Mutating a minibinder against a YicC-like C-terminal domain

The surface covered by this 68-residue minibinder was a largely hydrophobic stretch of helices, rich in leucine and alanine and edged with charged side chains. It belonged to an endoribonuclease YicC-like C-terminal domain-containing protein from bacterial candidate phyla. All structures and outcomes here were computed from predictions of the interface, not measured.

Target sequence: MWAQKTDVTEELARLRAHLDDFALTLDKGGPVGRQLDFLIQELNREVNTVAAKADDLELSQAALGAKGVLEKMREQVQNLE

Starting binder: SDDEAEEAAFQREKRRLLRERERALERAEEADEDDDGDEGRRRARRFRNRALAVLQEILVDLYEKAQQ

Predicted complex (target, then binder):
Amino acid sequence: MWAQKTDVTEELARLRAHLDDFALTLDKGGPVGRQLDFLIQELNREVNTVAAKADDLELSQAALGAKGVLEKMREQVQNLE
Amino acid sequence: SDDEAEEAAFQREKRRLLRERERALERAEEADEDDDGDEGRRRARRFRNRALAVLQEILVDLYEKAQQ
């Protein structure tokens, strides 16, 4: 019994904050390729931490899926420059 | 109990993220309607809003799996 298994609340809160920042940035405009790339790096950092803490198969698989999506997004962002 | 309060807060946050995702998809459609003649800018704005919607969906999925 190790209660840390679902203690990814801080990571999820930081992910949410990054998404809020991204949404606000979309309203401002500007050179969004760099901003999106930065957001993807920050999201990937938090998703990696979630994956490392996951002791549940479903959470681990969701985090790995998220990493895959983030990698594809990064390739597409580079094409938008 | 505390578990019920946590579940209620989680469901509120999930619904909020899903609503924000719907808004991002709507903004992506509005970008397609811009008549500025700059197809590159329309395409970039559409992509950015679609990307936001996908990321919000990922966050919802992570919230859900972490609660299980």

At the start, the binder's second helix laid F47, A51, L52, V54, L55, I58, L59 and L62 along the hydrophobic surface. Its first helix supplied salt bridges, from E13 and E20 to target R16 and from R27 to target D27. Each round mutated the baseline, meaning the best binder so far, and was compared with it.

Round 1 tried F47L, which the model found far less likely to bind. The phenylalanine had rested against target L36, Q76, V77 and L80, and with leucine the binder could not be placed reliably. Leucine is also hydrophobic, so the size or flat shape of the ring probably mattered.

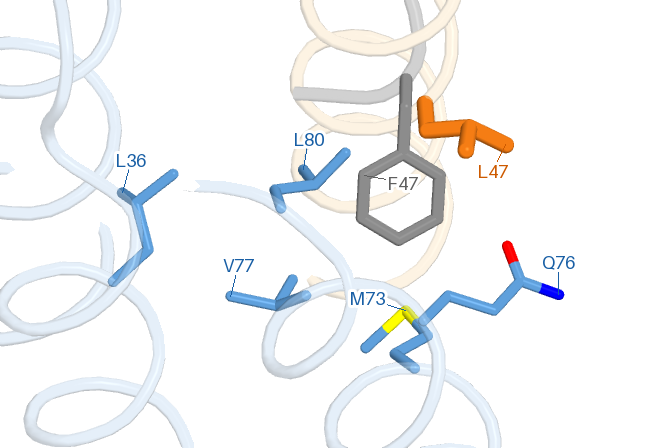
F47L near target L36, Q76, V77 and L80, with the old side chain in gray, the new one in orange and target residues in blue. Only one of the repeated predictions is pictured each time, with dashes for its possible hydrogen bonds; the text counts only contacts that most of the models share.

In round 2, F47M+L52M made binding far less likely in the model. Flexible methionines replaced both the ring and a leucine that had touched target F22, A23 and L26. No dependable complex emerged, and the shares of the two mutations could not be separated.

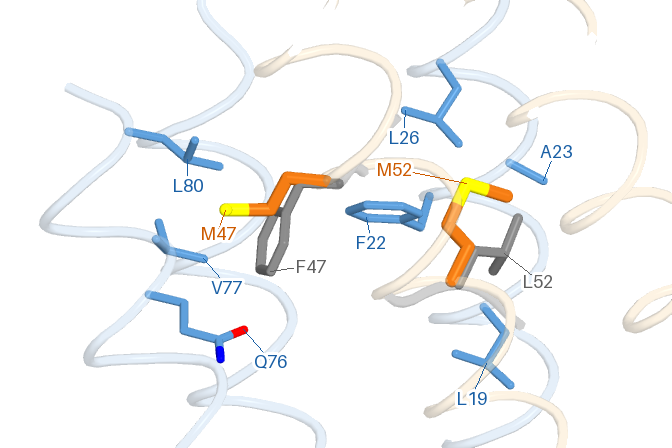
F47M+L52M laid onto the earlier pose, with target F22, A23, L26, Q76 and L80.

With F47R in round 3, the binder was again predicted to be far less likely to bind, and its position was uncertain. Arginine offered bulk, but its charge was presumably costly to bury among the target's leucines and valine. The starting design remained the baseline.

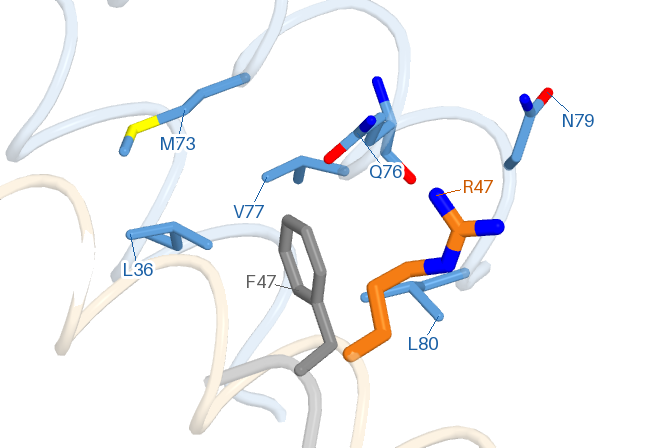
F47R laid onto the earlier pose, with target L36, Q76, V77 and L80.

Round 4 introduced R48H, and the model rated it more likely to bind. The arginine had lain against target L26 and V32. Histidine kept L26, reached target F22, M73, Q76 and L80, and hydrogen-bonded to the M73 backbone, suggesting that a compact polar ring suited this spot better than a long charged chain. Nearby, binder A44 met target N79 and L80, and binder R45 bonded to the backbone of target L26, although binder F47 and L52 gave up some packing. R48H was carried forward.

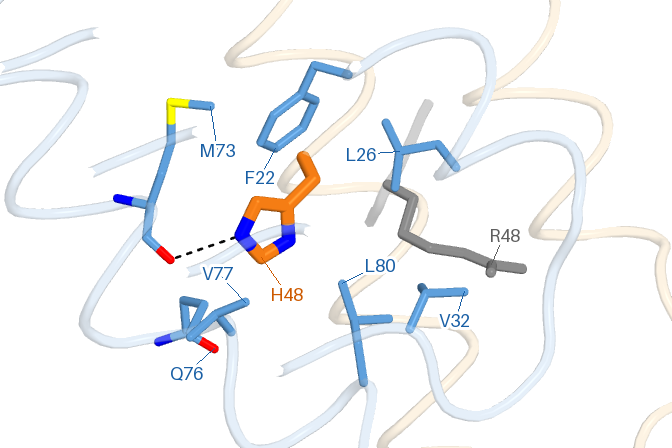
R48H among target F22, L26, V32, M73, Q76 and L80.

Y63F, in round 5, left the design less likely to bind, by the model. Both rings sat against target L12, and binder E13 even gained packing with target R16. Removing the hydroxyl therefore had a cost that the contacts did not explain.

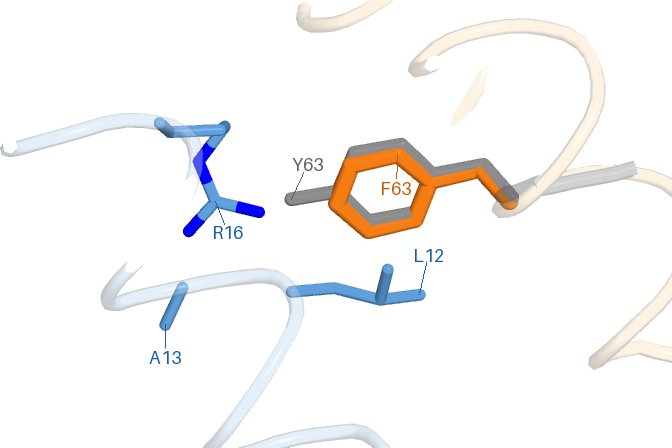
Y63F beside target L12, A13 and R16.

Round 6 made E20D in the first helix, and the predicted likelihood of binding rose. In the baseline, the glutamate only grazed target R16. The shorter aspartate lay near target D20, a pairing of like charges that would normally repel, so these contacts gave no clear reason for the gain. E20D joined the baseline.

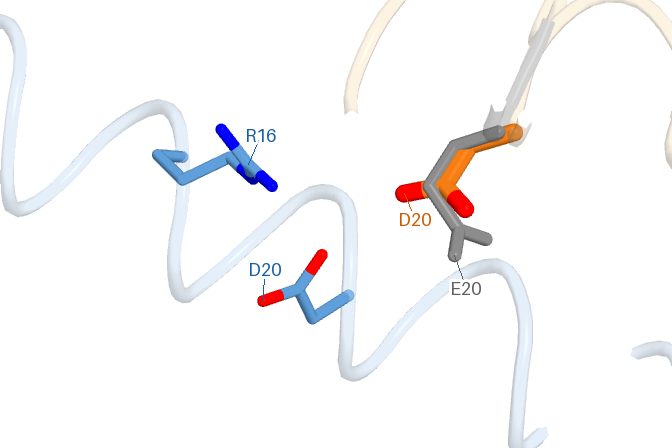
Binder mutation E20D with target R16 and D20.

Round 7 combined N49Y+Q56L, giving a design the model judged more likely to bind. The asparagine had simply leaned on target L26. Tyrosine kept that contact and added hydrogen bonds to target D27 and to the backbone of L26 and D27. Farther along the second helix, leucine settled against target L19, which glutamine had hardly reached. Either the polar bonds or the hydrophobic packing could have helped, and both mutations were kept.

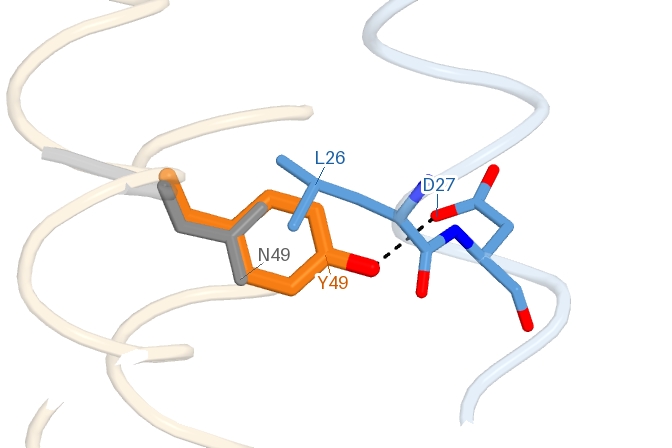
N49Y next to target L26 and D27.

The model made L56M+A66T, in round 8, far less likely to bind. Methionine nearly lost hold of target L19, while threonine, near the binder's C-terminus, pressed on target V8 where alanine had only brushed the surface. Binder L62 also left target A63, though L52 and I58 gained contacts. Looser packing or threonine's poorer fit in helices might have contributed, but neither mutation was tested alone.

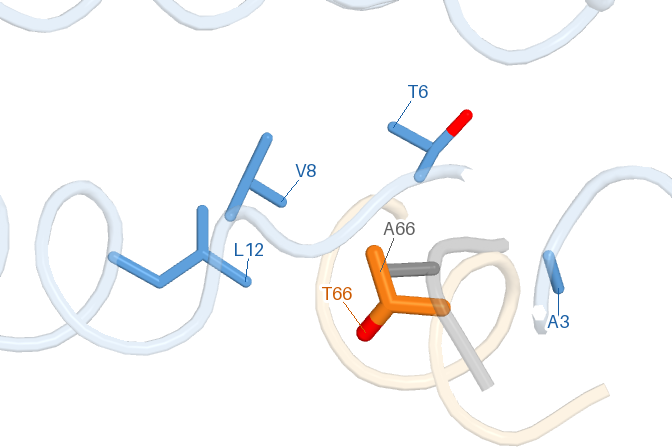
A66T with target T6, V8 and L12.

Round 9 tested L56W+Q68K, which was about as likely to bind as the baseline, by the model. Tryptophan retained target L19 and spread onto target R16 and D20. The terminal lysine made no lasting contact, where glutamine had skimmed target K5 and E58. The broader contact at position 56 brought no net benefit in this pair, and neither mutation was kept.

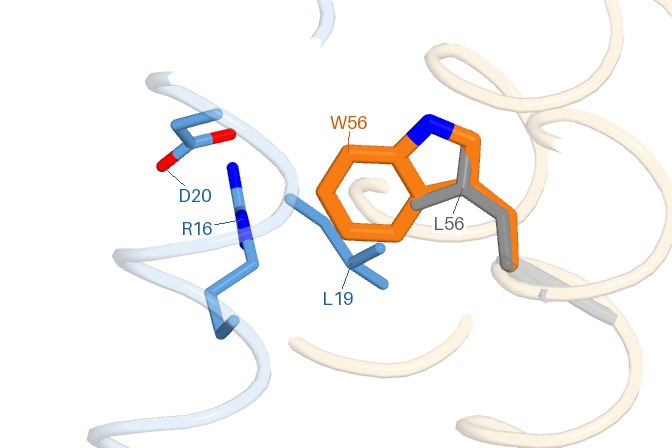
L56W with target R16, L19 and D20.

E13R reversed a first-helix charge in round 10 and left the predicted chance of binding essentially unchanged. A salt bridge to target R16 gave way to neighboring positive charges. New packing of binder R27 on target D27, and a hydrogen bond from binder Y63 to the target L12 backbone, may have compensated, or the bridge may have mattered little. E13 stayed.

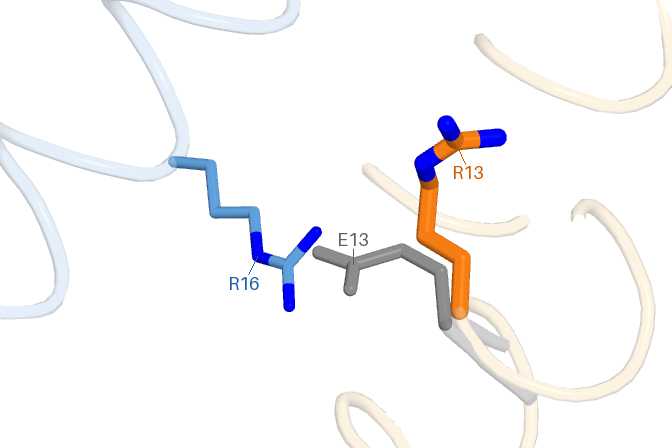
E13R beside target R16.

In round 11, L59M lowered the modelled likelihood of binding. The binder's leucine had fitted against target L12, L15 and R16. Methionine exchanged R16 for target L19, while binder L56 lost its own contact with L19. The unbranched chain seemed to disturb how neighboring side chains shared this surface.

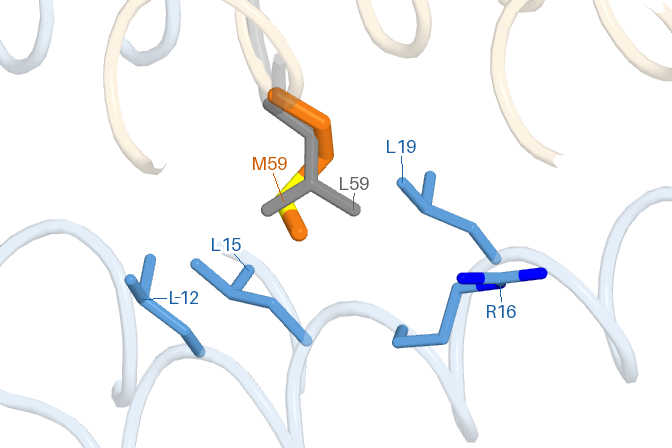
Binder mutation L59M among target L12, L15, R16 and L19.

Round 12 brought R45I, neither more nor less likely to bind according to the model. Isoleucine still touched target L80 but could not repeat arginine's hydrogen bond to the target L26 backbone. That bond appeared dispensable here, perhaps because binder R41 now also rested on L80. The baseline kept R45.

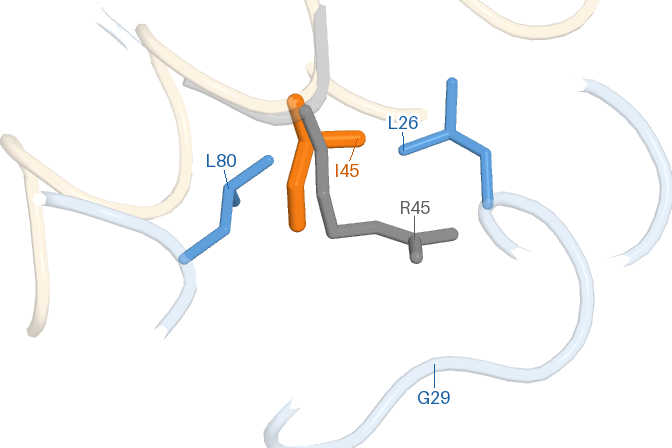
R45I with target L26, G29 and L80.

F47A followed in round 13 and was computed to be far less likely to bind. In this baseline the ring covered target K72, M73 and Q76, whereas alanine scarcely reached Q76. As with the earlier replacements, the result suggested that this site needed a broad, nonpolar ring.

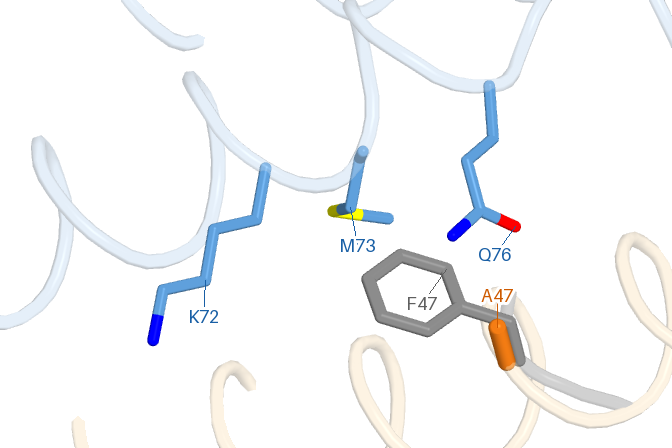
F47A facing target K72, M73 and Q76.

Round 14 paired E13Q+D61N, with no real change in how likely the model found binding. Glutamine replaced the salt bridge to target R16 with a hydrogen bond and packing, and asparagine lost the aspartate's faint contact with target A62. Neither negative charge seemed essential, and the pair was not adopted.

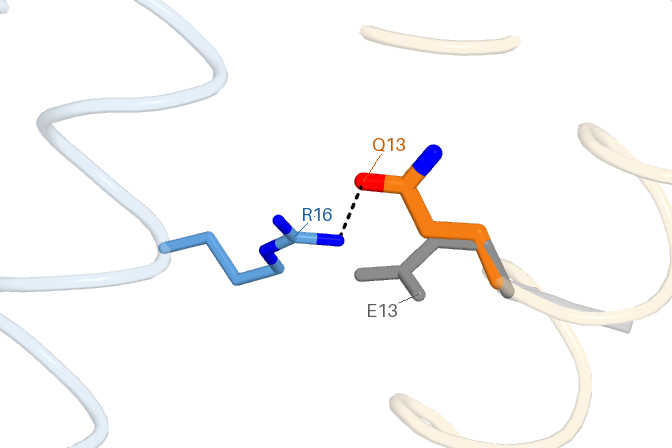
E13Q beside target R16.

After L55M in round 15, the model considered binding less likely. In the middle of the interface, the leucine had spanned target L19, A66, V69, L70 and M73. Methionine reached toward target F22, L39 and L43 but let go of A66 and V69. Its extra reach apparently did not repay the loss of leucine's branched, less flexible shape.

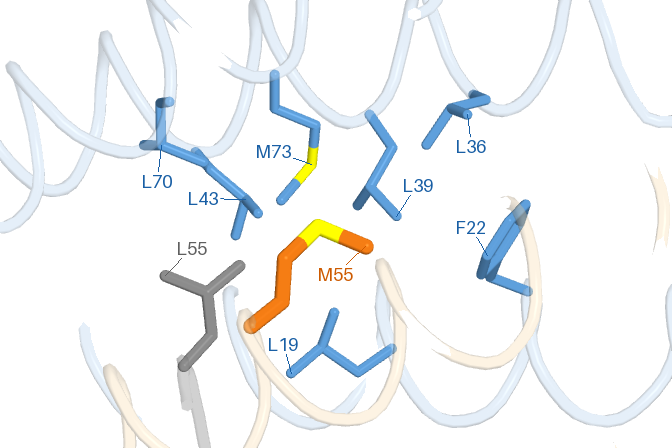
L55M among target L19, F22, L39, L43, L70 and M73.

Round 16 changed the first helix with R16H+R27Y, and the design became less likely to bind in the prediction. Binder position 16 had only glancing contact with target R16 before and after. At position 27, tyrosine lay against target D27 but could not form arginine's salt bridge. That loss was a plausible cause, though the pairing left it unproven.

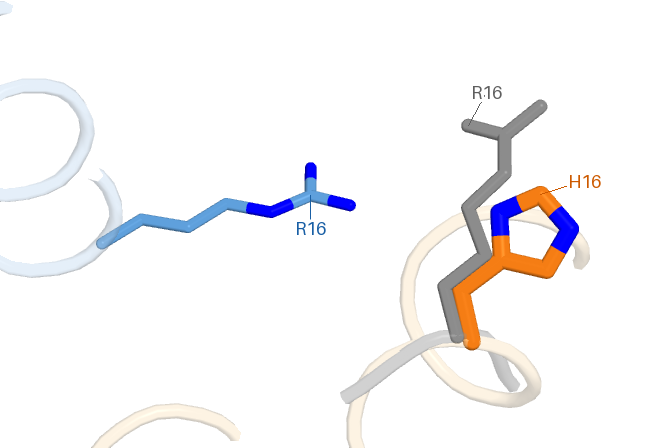
Binder mutation R16H near the target's R16.

R45W, in round 17, came out less likely to bind by the model. Tryptophan touched target L26, G29, V32 and L80 but gave up the hydrogen bond to the L26 backbone. Since isoleucine had lost the same bond without penalty, the bulky ring beside the target's loop was the more plausible problem.

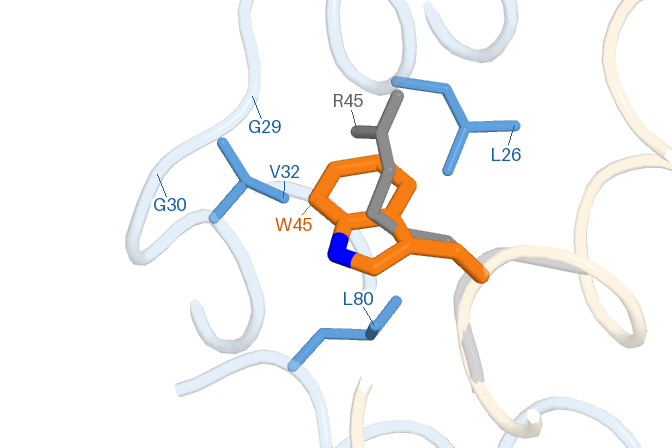
R45W with target L26, G29, V32 and L80.

Round 18 tried L59G, and predicted binding became far less likely. Glycine kept none of the leucine's contacts with target L12, L15 and R16, and binder R45 also came away from target L80. Removing the side chain probably left a gap in the hydrophobic interface, and glycine may have loosened the helix too.

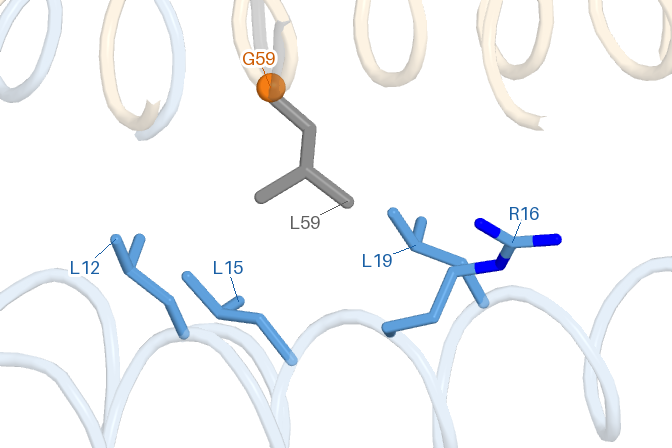
Binder mutation L59G with target L12, L15, R16 and L19.

In round 19, the model found D20R+F47E far less likely to bind. In the baseline, binder D20 by now formed a salt bridge with target R16, and F47 lay on target K72, M73 and Q76. The variant had no reliable placement from which to read contacts. Losing the ring could have been enough, given earlier rounds, but the charge reversal might have added to the damage.

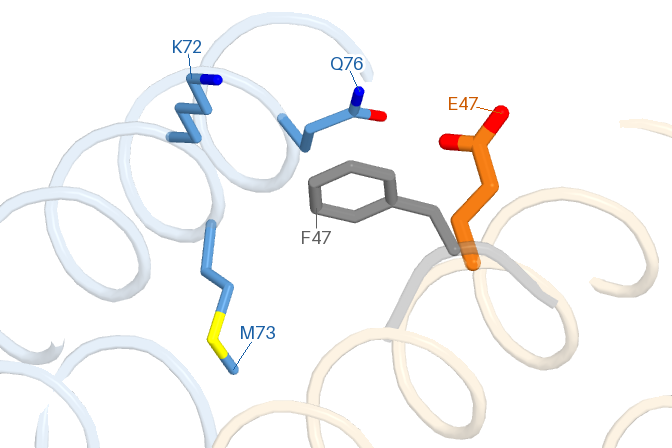
F47E near target K72, M73 and Q76.

The best design was the baseline set in round 7, carrying E20D+R48H+N49Y+Q56L. By the model it was far more likely to bind than the starting binder, and its interface was predicted with confidence.

Final binder: SDDEAEEAAFQREKRRLLRDRERALERAEEADEDDDGDEGRRRARRFHYRALAVLLEILVDLYEKAQQ

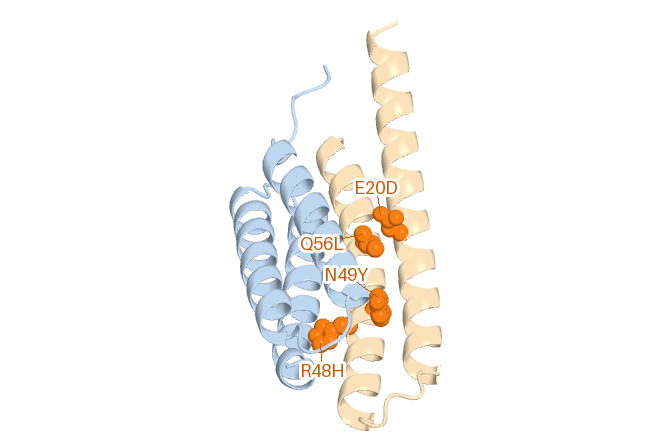
The whole final complex, with the target in pale blue, the binder in pale orange and side chains that differ from the start as orange spheres.

Overall, the predictions favored a binder whose second helix matched the target's hydrophobic surface in shape. They called for phenylalanine at position 47, against target M73 and Q76, and leucines at 55 and 59, over the stretch from target L12 to M73. Histidine at 48 combined packing with a backbone hydrogen bond. Tyrosine at 49, bonding to target L26 and D27, and leucine at 56, on target L19, were favored as a pair. At the edges, the model preferred aspartate to glutamate at 20, tyrosine to phenylalanine at 63 and possibly arginine at 27, while position 13 tolerated either charge.

The changes to avoid, by these predictions, were replacing the ring at 47, putting methionine at 55 or 59, stripping 59 down to glycine and placing tryptophan at 45. Side chains that fitted their sites appeared to serve this target better than ones that merely touched more of it.